Mutating an antibody Fv against a Ner DNA-binding protein

The target is a Ner winged helix-turn-helix DNA-binding domain-containing protein from a BD1-7 clade bacterium, and the sequence shown may be one domain of it.

Target sequence: MSKLETTHSPAEDWHPEDIKAEIRKRCGSVAALAQANGYEKPRTFLNVLRMKYPKVEAIIADAIGVPAAEIWPSRYQDPIKIRPLNHRSVA

The site includes a helical stretch from P54 to I64, the loop residues K52 and Y53 just before it, and a helix end and loop from N37 to Y39. The binder is an antibody Fv.

Starting design: VH: EVQLVESGGVLVKPGGSLKLSCAASGFTFSNYLMSWVRQTPEKRLEWVATILGFSGLKYYTDDVKGRFTVSRDNARNNLFLQMSHLRSEDTGIYYCSRINARIDIDFWGRGTTLTVSS VL: DIQMTQSPTSLSVSVGETVTITCRISENINNDLAWYQQKEGKSPQLLVYAASNLADGVPSRFSGSGSGTQYSLKINSLQSEDFGNYYCQHGYDISSTFGGGTKVEIK

Computed backbone of the complex, before any changes:
């Protein structure tokens, strides 16, 4: 099946410091958000800033109030649609 | 004590609609992801929907998208599943499930039985 | 989408035997793998979470192992109360996908 390819680069993702800042604003700290979700330490939540983990991405997105695909476009490739390109595109 | 009590399962004709409810107690409801999981007559477990606790983001298995809506009322500790356009393959035991993100489902309700038959 | 294959589909065993159930997943799920036991007429109950951690109250004859794309549940010296259905489940991507189940029954 031939799909429309949607390609997003990591440059389009929110900066890790911006993600942490929004978590701190809404939840007090990354550690507090992690603890509210059963993780005694924030390591798993901090690791997701570098490596995908869709469940944890969904939890962070829920806490921030922004869809995960908007925070990390490069991790959410939509094979049916081409996303609007208003981010800083390298191409 | 943690309790999850489902209700609303009945016999329904194909094409019908039904709302399932789950009353939760004994824990801080808004801290948990909540889900509906159904068990088919063949004993397969099938995830149906999950709703997150903070903003209420909702996720569905493809089979039920457009037909089912999960919702929650954090003030009253209730989880709901609104179903429409029911099919015979929707028949099963519907479980309300509590999800701790590190553990996954750490508590299951007793289930409520939905039968979709002519 | 992430595919899960649980094997065997059924086992016929005697009390005292050792049982191993395997779950294979189509991609690495960061050990986000749980095992559930369902006895006749009951709801499922958690046995193992995060691949290898026993849930509270689960007898030590149960153990979980594995990583990456392959995981196992082991029951050493099976007891009469261990008959029933067993399911693996990953929670990696919010969709709680289950294995097809394994029926463990008395020989």
């Amino acid at each position: 099946m031939s799909k429309l390819e949607t390609t997003h680069s990591p440059a389009e993702d929110w900066h890790p410091e911006d993600i942490k800042a929004e978590i701190r604003k809404r939840c007090g700290s990354v550690a507090a958000l992690a603890q509210a979700n059963g993780y005694e330490k924030p390591r798993t939540f901090l690791n997701v800033l570098r490596m995908k983990y869709p469940k944890v991405e969904a939890i962070i997105a829920d806490a921030i109030g922004v869809p995960a695909a908007e925070i990390w476009p490069s991790r959410y490739q939509d094979p049916i649609k081409i996303r609007p390109l208003n981010h800083r595109s390298v191409a | 004590e943690v309790q999850l009590v489902e209700s609303g399962g009945v016999l329904v004709k194909p094409g019908g609609s039904l709302k399932l409810s789950c009353a939760a107690s004994g824990f801080t409801f808004s801290n948990y992801l909540m889900s509906w999981v159904r068990q088919t007559p063949e004993k397969r477990l099938e995830w149906v929907a999950t709703i997150l606790g903070f903003s209420g983001l909702k996720y569905y298995t493809d089979d039920v998208k457009g037909r089912f809506t999960v919702s929650r009322d954090n003030a009253r500790n209730n989880l709901f599943l609104q179903m429409s356009h029911l099919r015979s393959e929707d028949t099963g035991i519907y479980y309300c499930s509590r999800i701790n993100a590190r553990i996954d489902i750490d508590f299951w309700g007793r289930g409520t039985t939905l039968t979709v038959s002519s | 989408d992430i595919q899960m294959t649980q094997s065997p589909t059924s086992l016929s065993v005697s009390v005292g035997e050792t049982v191993t159930i395997t779950c294979r997943i189509s991609e690495n799920i960061n050990n986000d793998l749980a095992w559930y036991q369902q006895k006749e007429g009951k709801s499922p109950q958690l046995l193992v979470y995060a691949a290898s951690n026993l849930a509270d109250g689960v007898p030590s004859r149960f153990s979980g192992s594995g990583s990456g794309t392959q995981y196992s549940l082991k029951i050493n010296s099976l007891q009469s109360e261990d008959f029933g259905n067993y399911y693996c489940q990953h929670g990696y991507d919010i969709s709680s996908t289950f294995g097809g189940g394994t029926k463990v029954e008395i020989k």

Binder residues carry the prefix VH or VL, and residues without a prefix belong to the target. Numbering runs sequentially along each chain and follows no antibody scheme. At the start, CDR-H2 lies against A58, A61, D62 and A63, while CDR-H3 reaches N37 to Y39 and K55. CDR-L1 and CDR-L3 meet the stretch from K52 to K55.

All structures and binding effects described here are computed, and none has been measured. Each step makes one mutation in the parent sequence, meaning the most favorable design up to that point, and is compared with it.

1. Q: What does VL G91A in CDR-L3 do?

A: It is predicted to impair binding severely. In the parent sequence, the backbone of VL G91 forms a hydrogen bond with K55. With alanine there, the complex cannot be modelled reliably, so there are no new contacts to compare. Glycine takes up little room and allows backbone angles that other residues resist, and either property may matter here. Glycine stays.

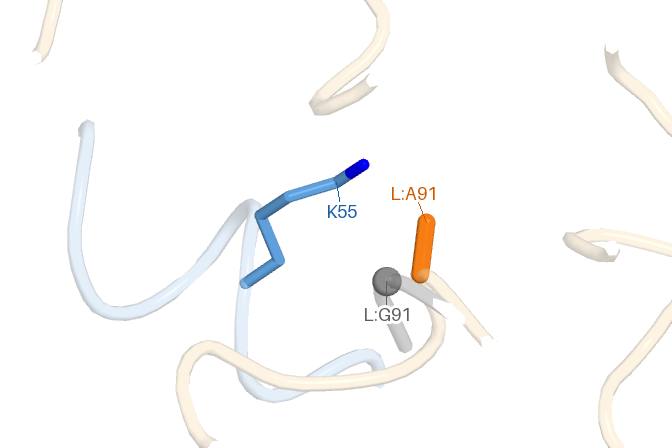
VL G91A is shown near K55, with the variant laid onto the parent's pose, the old residue in gray, the new side chain in orange and the target in blue. Here and below, any dashes link polar atoms that lie close in one sampled model; some don't hold up in repeat predictions, and the text doesn't count them.

2. Q: How does the design respond to VL D32E in CDR-L1?

A: This mutation is predicted to impair binding greatly. VL D32 rests against Y53, hydrogen-bonds to it and forms a salt bridge with K55. Glutamate keeps the negative charge but carries it one carbon farther out. The variant yields no trustworthy arrangement of the complex, so a poorer fit of the longer side chain is only a guess. The parent sequence is kept.

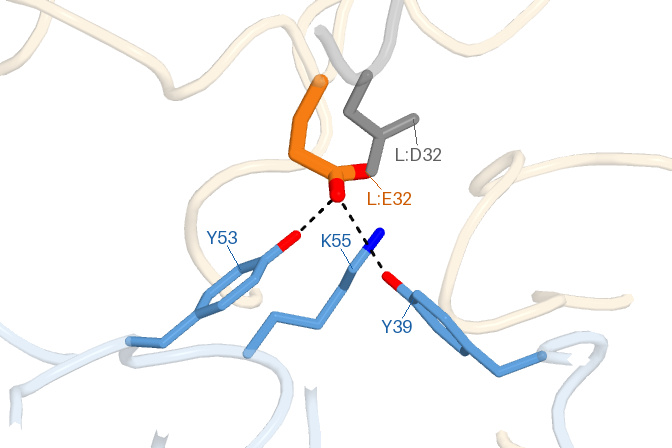
VL D32E is shown with target residues Y39, Y53 and K55.

3. Q: What follows from VH L52F in CDR-H2?

A: Binding is predicted to improve. The leucine lies against A58 and D62, and phenylalanine keeps both contacts while also reaching I59. VL I94 gains a contact with A58 too. On the other hand, VH F54 and VH G56 lose their backbone hydrogen bonds to D62, and VH F54 leaves A63. Fuller coverage of the helix's nonpolar surface probably outweighs these losses. VH L52F joins the parent sequence.

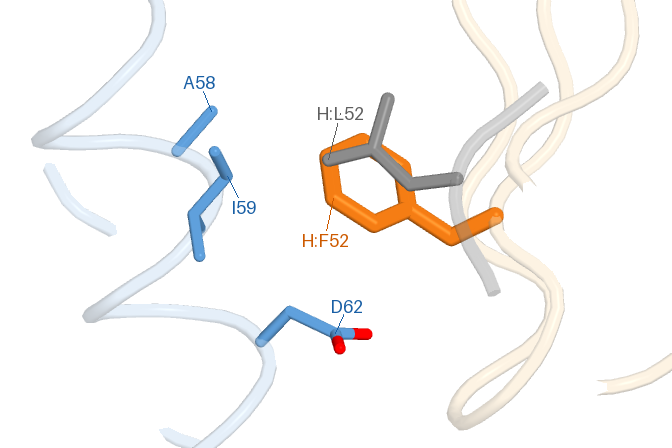
VH L52F is shown with target residues A58, I59 and D62.

4. Q: What is the effect of VH S55F, in the same loop?

A: The mutation is predicted to improve binding. Serine hydrogen-bonds to D62 through both its side chain and its backbone. Phenylalanine keeps the backbone bond and, in place of the hydroxyl bond, makes close contact with D62 and G65. The binder shifts, VH F54 and VH G56 regain their backbone bonds to D62, and VH F54 returns to A63. The hydroxyl thus appears dispensable when backbone groups hold the aspartate and a ring covers the end of the helix. VH S55F is carried forward.

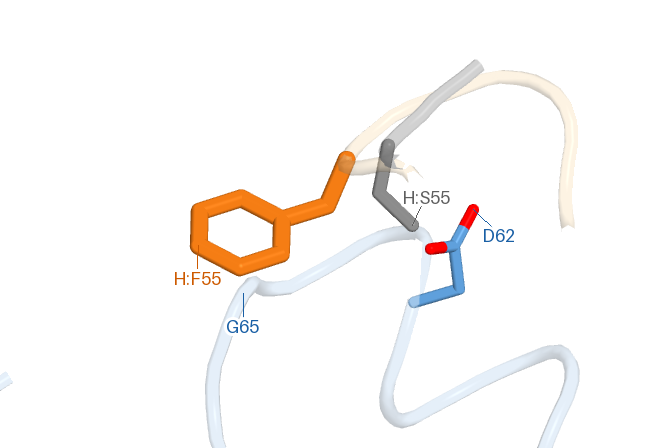
VH S55F is shown with target residues D62 and G65.

5. Q: What happens with VH R102Y in CDR-H3?

A: Predicted binding is essentially unchanged. In the parent sequence, the arginine lies along G38 and Y39 and shares a backbone-to-backbone hydrogen bond with N37. Tyrosine makes the same contacts, although the pose moves. A bond between backbones needs no particular side chain, and the positive charge seems to contribute little. The parent sequence retains arginine.

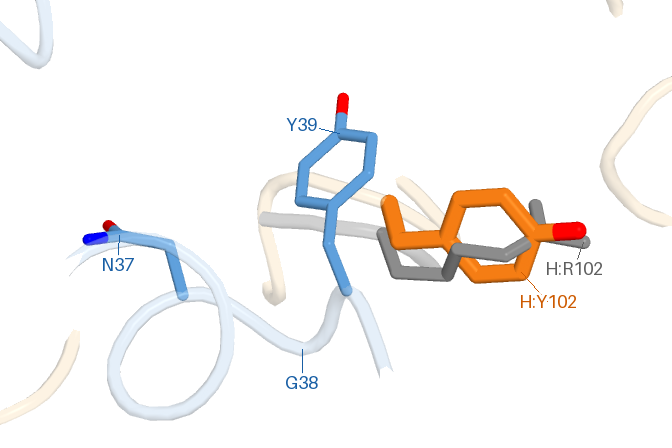
VH R102Y is shown with target residues N37, G38 and Y39.

6. Q: How does VL G91Y fare?

A: It is predicted to impair binding sharply. The glycine's backbone hydrogen bond to K55 disappears, and the tyrosine only grazes that lysine. In the shifted complex, K55 also loses its salt bridge with VH D104 and its bond to the VH A101 backbone, while VH R102 loses its bond to N37. A new backbone bond from VH R102 to K55 and a close contact between VL D32 and K55 do not appear to compensate. Together with step 1, this suggests that the arrangement around K55 tolerates neither a small nor a large side chain at this position. The mutation is dropped.

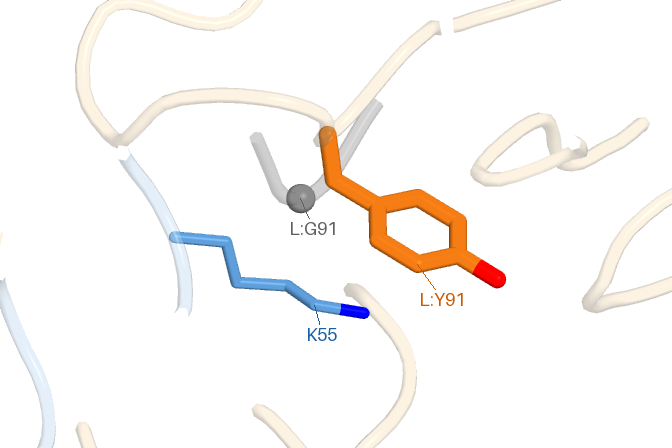
VL G91Y is shown with target residue K55.

7. Q: What comes of VL D93N in CDR-L3?

A: The prediction shows no clear change in binding. Aspartate sits against P54, and the similarly shaped asparagine does the same after a shift in pose. Contact with a proline ring requires no charge, which may explain why the neutral amide serves equally well. The parent sequence stays as it is.

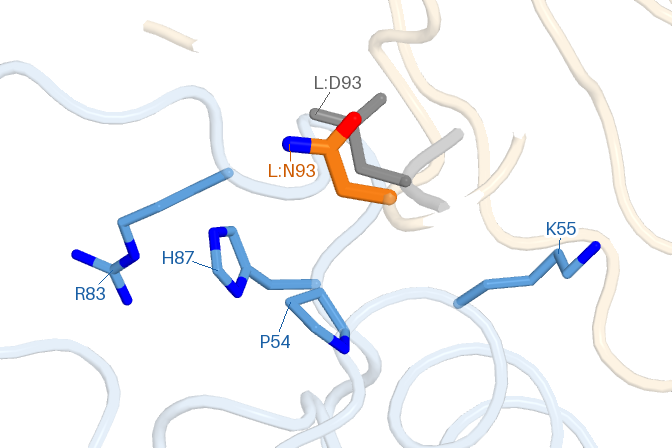
VL D93N is shown with target residues P54, K55, R83 and H87.

8. Q: What does VL S95G, farther along CDR-L3, do?

A: Binding is predicted to stay about level. The serine only brushes N86, and glycine has no consistent contact with the target. The binder settles differently and VH Y59 picks up a contact with A58, with no evident net benefit. The serine side chain probably does little at the interface. The mutation is not adopted.

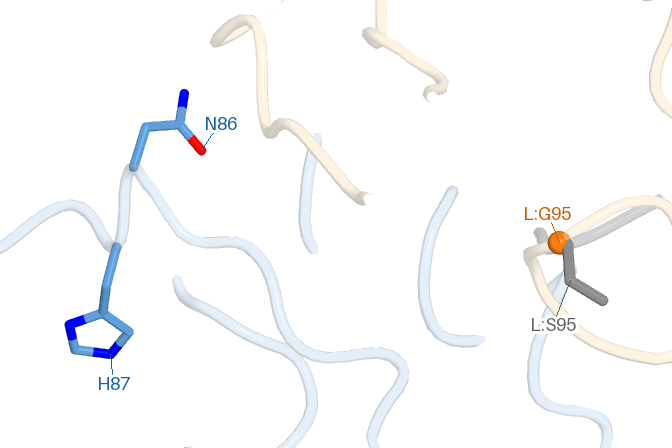
VL S95G is shown with target residues N86 and H87.

9. Q: How does the design respond to VL D32I?

A: The mutation is predicted to impair binding by a wide margin. Isoleucine still lies against Y53, but it can form neither the aspartate's hydrogen bond to Y53 nor its salt bridge with K55. As the pose changes, the backbone bonds from VH A101 to K55 and from VH R102 to N37 are lost too. CDR-H2 gains contacts with P84, N86 and R88, but these seem a poor exchange for the polar partners of K55. Aspartate stays.

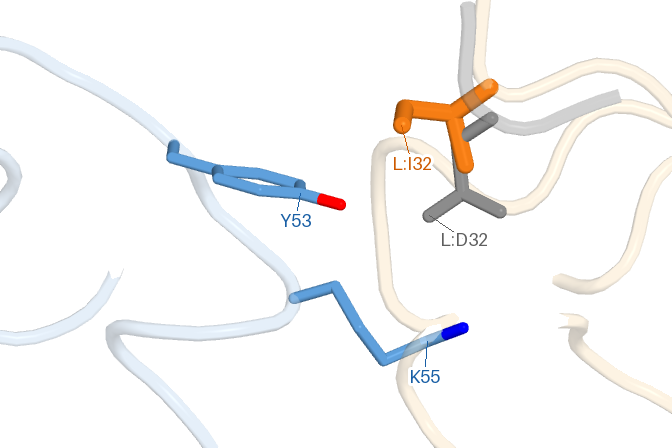
VL D32I is shown with target residues Y53 and K55.

10. Q: What is the effect of VH N31R in CDR-H1?

A: It is predicted to leave binding much as it is. The asparagine makes only marginal contact with A36. Although arginine is longer and the pose shifts, it finds no lasting partner on the target, so this position appears to lie at the rim of the site. The parent sequence is unchanged.

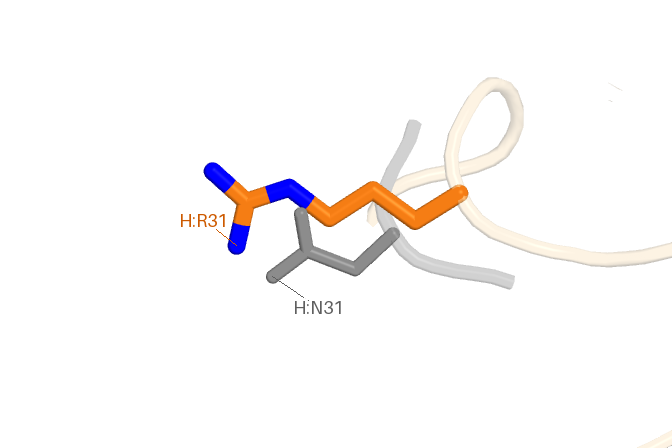
VH N31R is shown alone, as no target residue is close enough to be drawn.

11. Q: What follows from VH G53L in CDR-H2?

A: This mutation is predicted to improve binding. The glycine scarcely reaches D62, whereas the leucine hydrogen-bonds to it through its backbone. With the accompanying shift, VH F54 reaches L33 and VH F55 reaches I64. The backbone bond with N37 passes from VH R102 to VH A101, and VL I94 loses a contact with K55. Since the leucine's own new contact is a backbone bond, it may act by shaping the loop so that the neighboring rings meet more nonpolar surface. VH G53L enters the parent sequence.

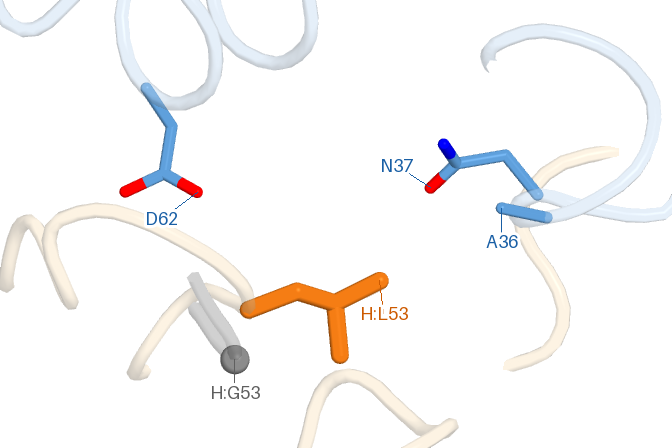
VH G53L is shown with target residues A36, N37 and D62.

12. Q: What does VL D32E do in the current parent sequence?

A: It is predicted to impair binding, though less heavily than in step 2. This time glutamate reproduces the aspartate's contacts, including the hydrogen bond to Y53 and the salt bridge with K55. The losses lie nearby: K55 parts from VH D104 and the VL G91 backbone, and VH A101 loses its backbone bond with N37. The extra carbon plausibly holds the lysine where its other partners cannot reach it, so the charge alone seems insufficient. The mutation is set aside.

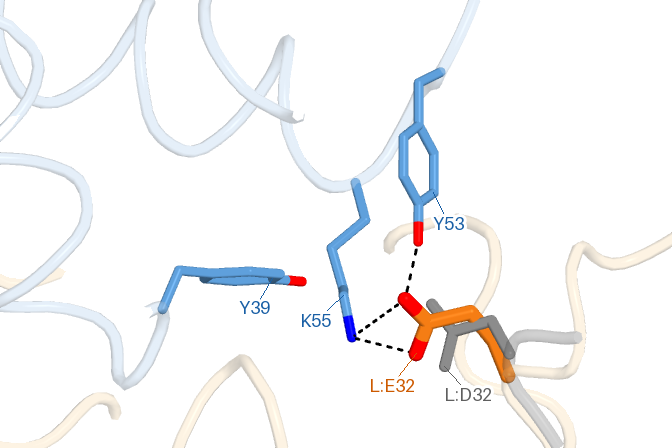
VL D32E is shown with target residues Y39, Y53 and K55.

13. Q: What happens with VH R102E?

A: Predicted binding hardly moves. Arginine contacts G38 and Y39, while glutamate keeps only Y39. Its neighbors fill in, with VH N100 meeting G38 and VH A101 meeting Y39. Positive, aromatic and negative side chains all fare similarly here, which suggests that this target loop has little preference among them. Arginine remains in the parent sequence.

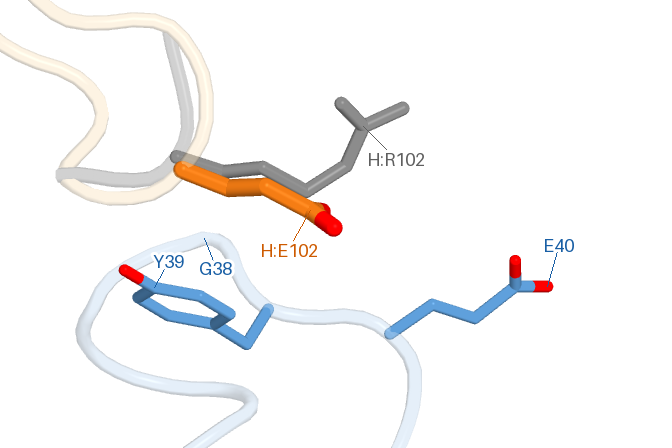
VH R102E is shown with target residues G38, Y39 and E40.

14. Q: How does VL D32L fare?

A: Leucine is predicted to impair binding severely. Like isoleucine, it stays against Y53 but gives up the hydrogen bond to Y53 and the salt bridge with K55. The VH A101 backbone again loses K55, while VH F55 leaves I64 and VH R102 leaves G38. Leucine branches at the same carbon as aspartate, so a similar outline seems insufficient without the carboxylate. The parent sequence is kept.

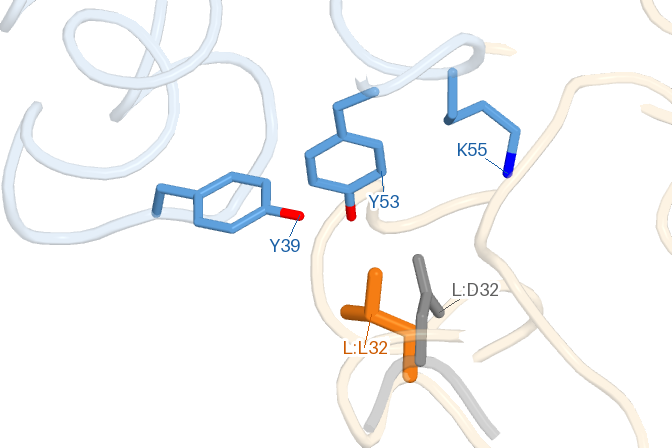
VL D32L is shown with target residues Y39, Y53 and K55.

15. Q: What comes of VH F54Y in CDR-H2?

A: No appreciable change in binding is predicted. Both rings lie against L33, D62 and A63, and both residues bond to D62 through the backbone. Tyrosine adds a hydrogen bond to N37. The contacts do not explain why this brings no gain, though such a bond may merely replace one with water. Phenylalanine stays.

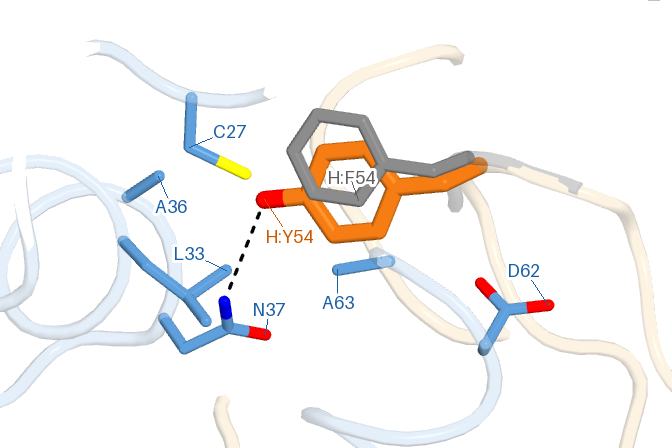
VH F54Y is shown with target residues C27, L33, A36, N37, D62 and A63.

The best design is the parent sequence reached in step 11, which carries VH L52F + G53L + S55F. It is predicted to bind far better than the starting design, and its interface is modelled with confidence.

Final design: VH: EVQLVESGGVLVKPGGSLKLSCAASGFTFSNYLMSWVRQTPEKRLEWVATIFLFFGLKYYTDDVKGRFTVSRDNARNNLFLQMSHLRSEDTGIYYCSRINARIDIDFWGRGTTLTVSS VL: DIQMTQSPTSLSVSVGETVTITCRISENINNDLAWYQQKEGKSPQLLVYAASNLADGVPSRFSGSGSGTQYSLKINSLQSEDFGNYYCQHGYDISSTFGGGTKVEIK

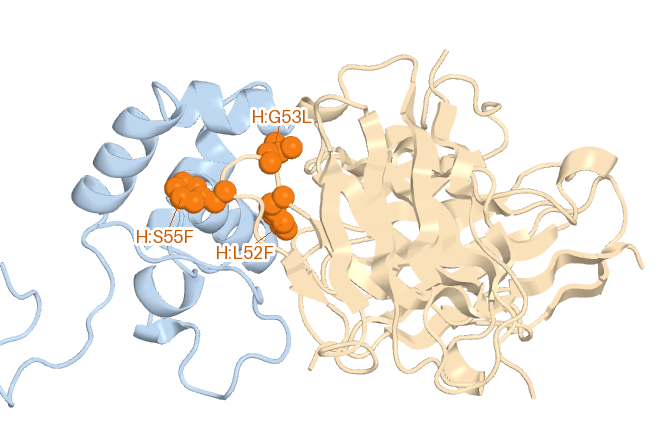
The whole final complex is shown with the target in pale blue, the binder in pale orange and the side chains that differ from the start as orange spheres.

The predictions suggest that this target wants a precise polar setting for K55. They favor aspartate at VL 32, which also engages Y53, and glycine at VL 91. VH D104 and the backbones of VH A101 and VL Y92 complete the group around the lysine. Avoid lengthening VL D32, making it nonpolar or adding a side chain at VL 91.

Around D62, the predictions favor large nonpolar side chains on a CDR-H2 loop whose backbone, from VH 53 to VH 57, hydrogen-bonds to the aspartate. Phenylalanine at VH 52 covers A58 and I59, and leucine at VH 53 appears to help set the loop. Either phenylalanine or tyrosine at VH 54 covers L33 and A63, and phenylalanine at VH 55 reaches R26, I64 and G65.

In the final model, VH G56 to VH Y60 also meet the target's tail from R83 to H87, and VL D1 pairs with K81, but no step tests those residues. The substitutions tried at VH 31, VH 102, VL 93 and VL 95 make little predicted difference. Overall, the predictions favor leaving the partners of K55 intact and building nonpolar contact around D62.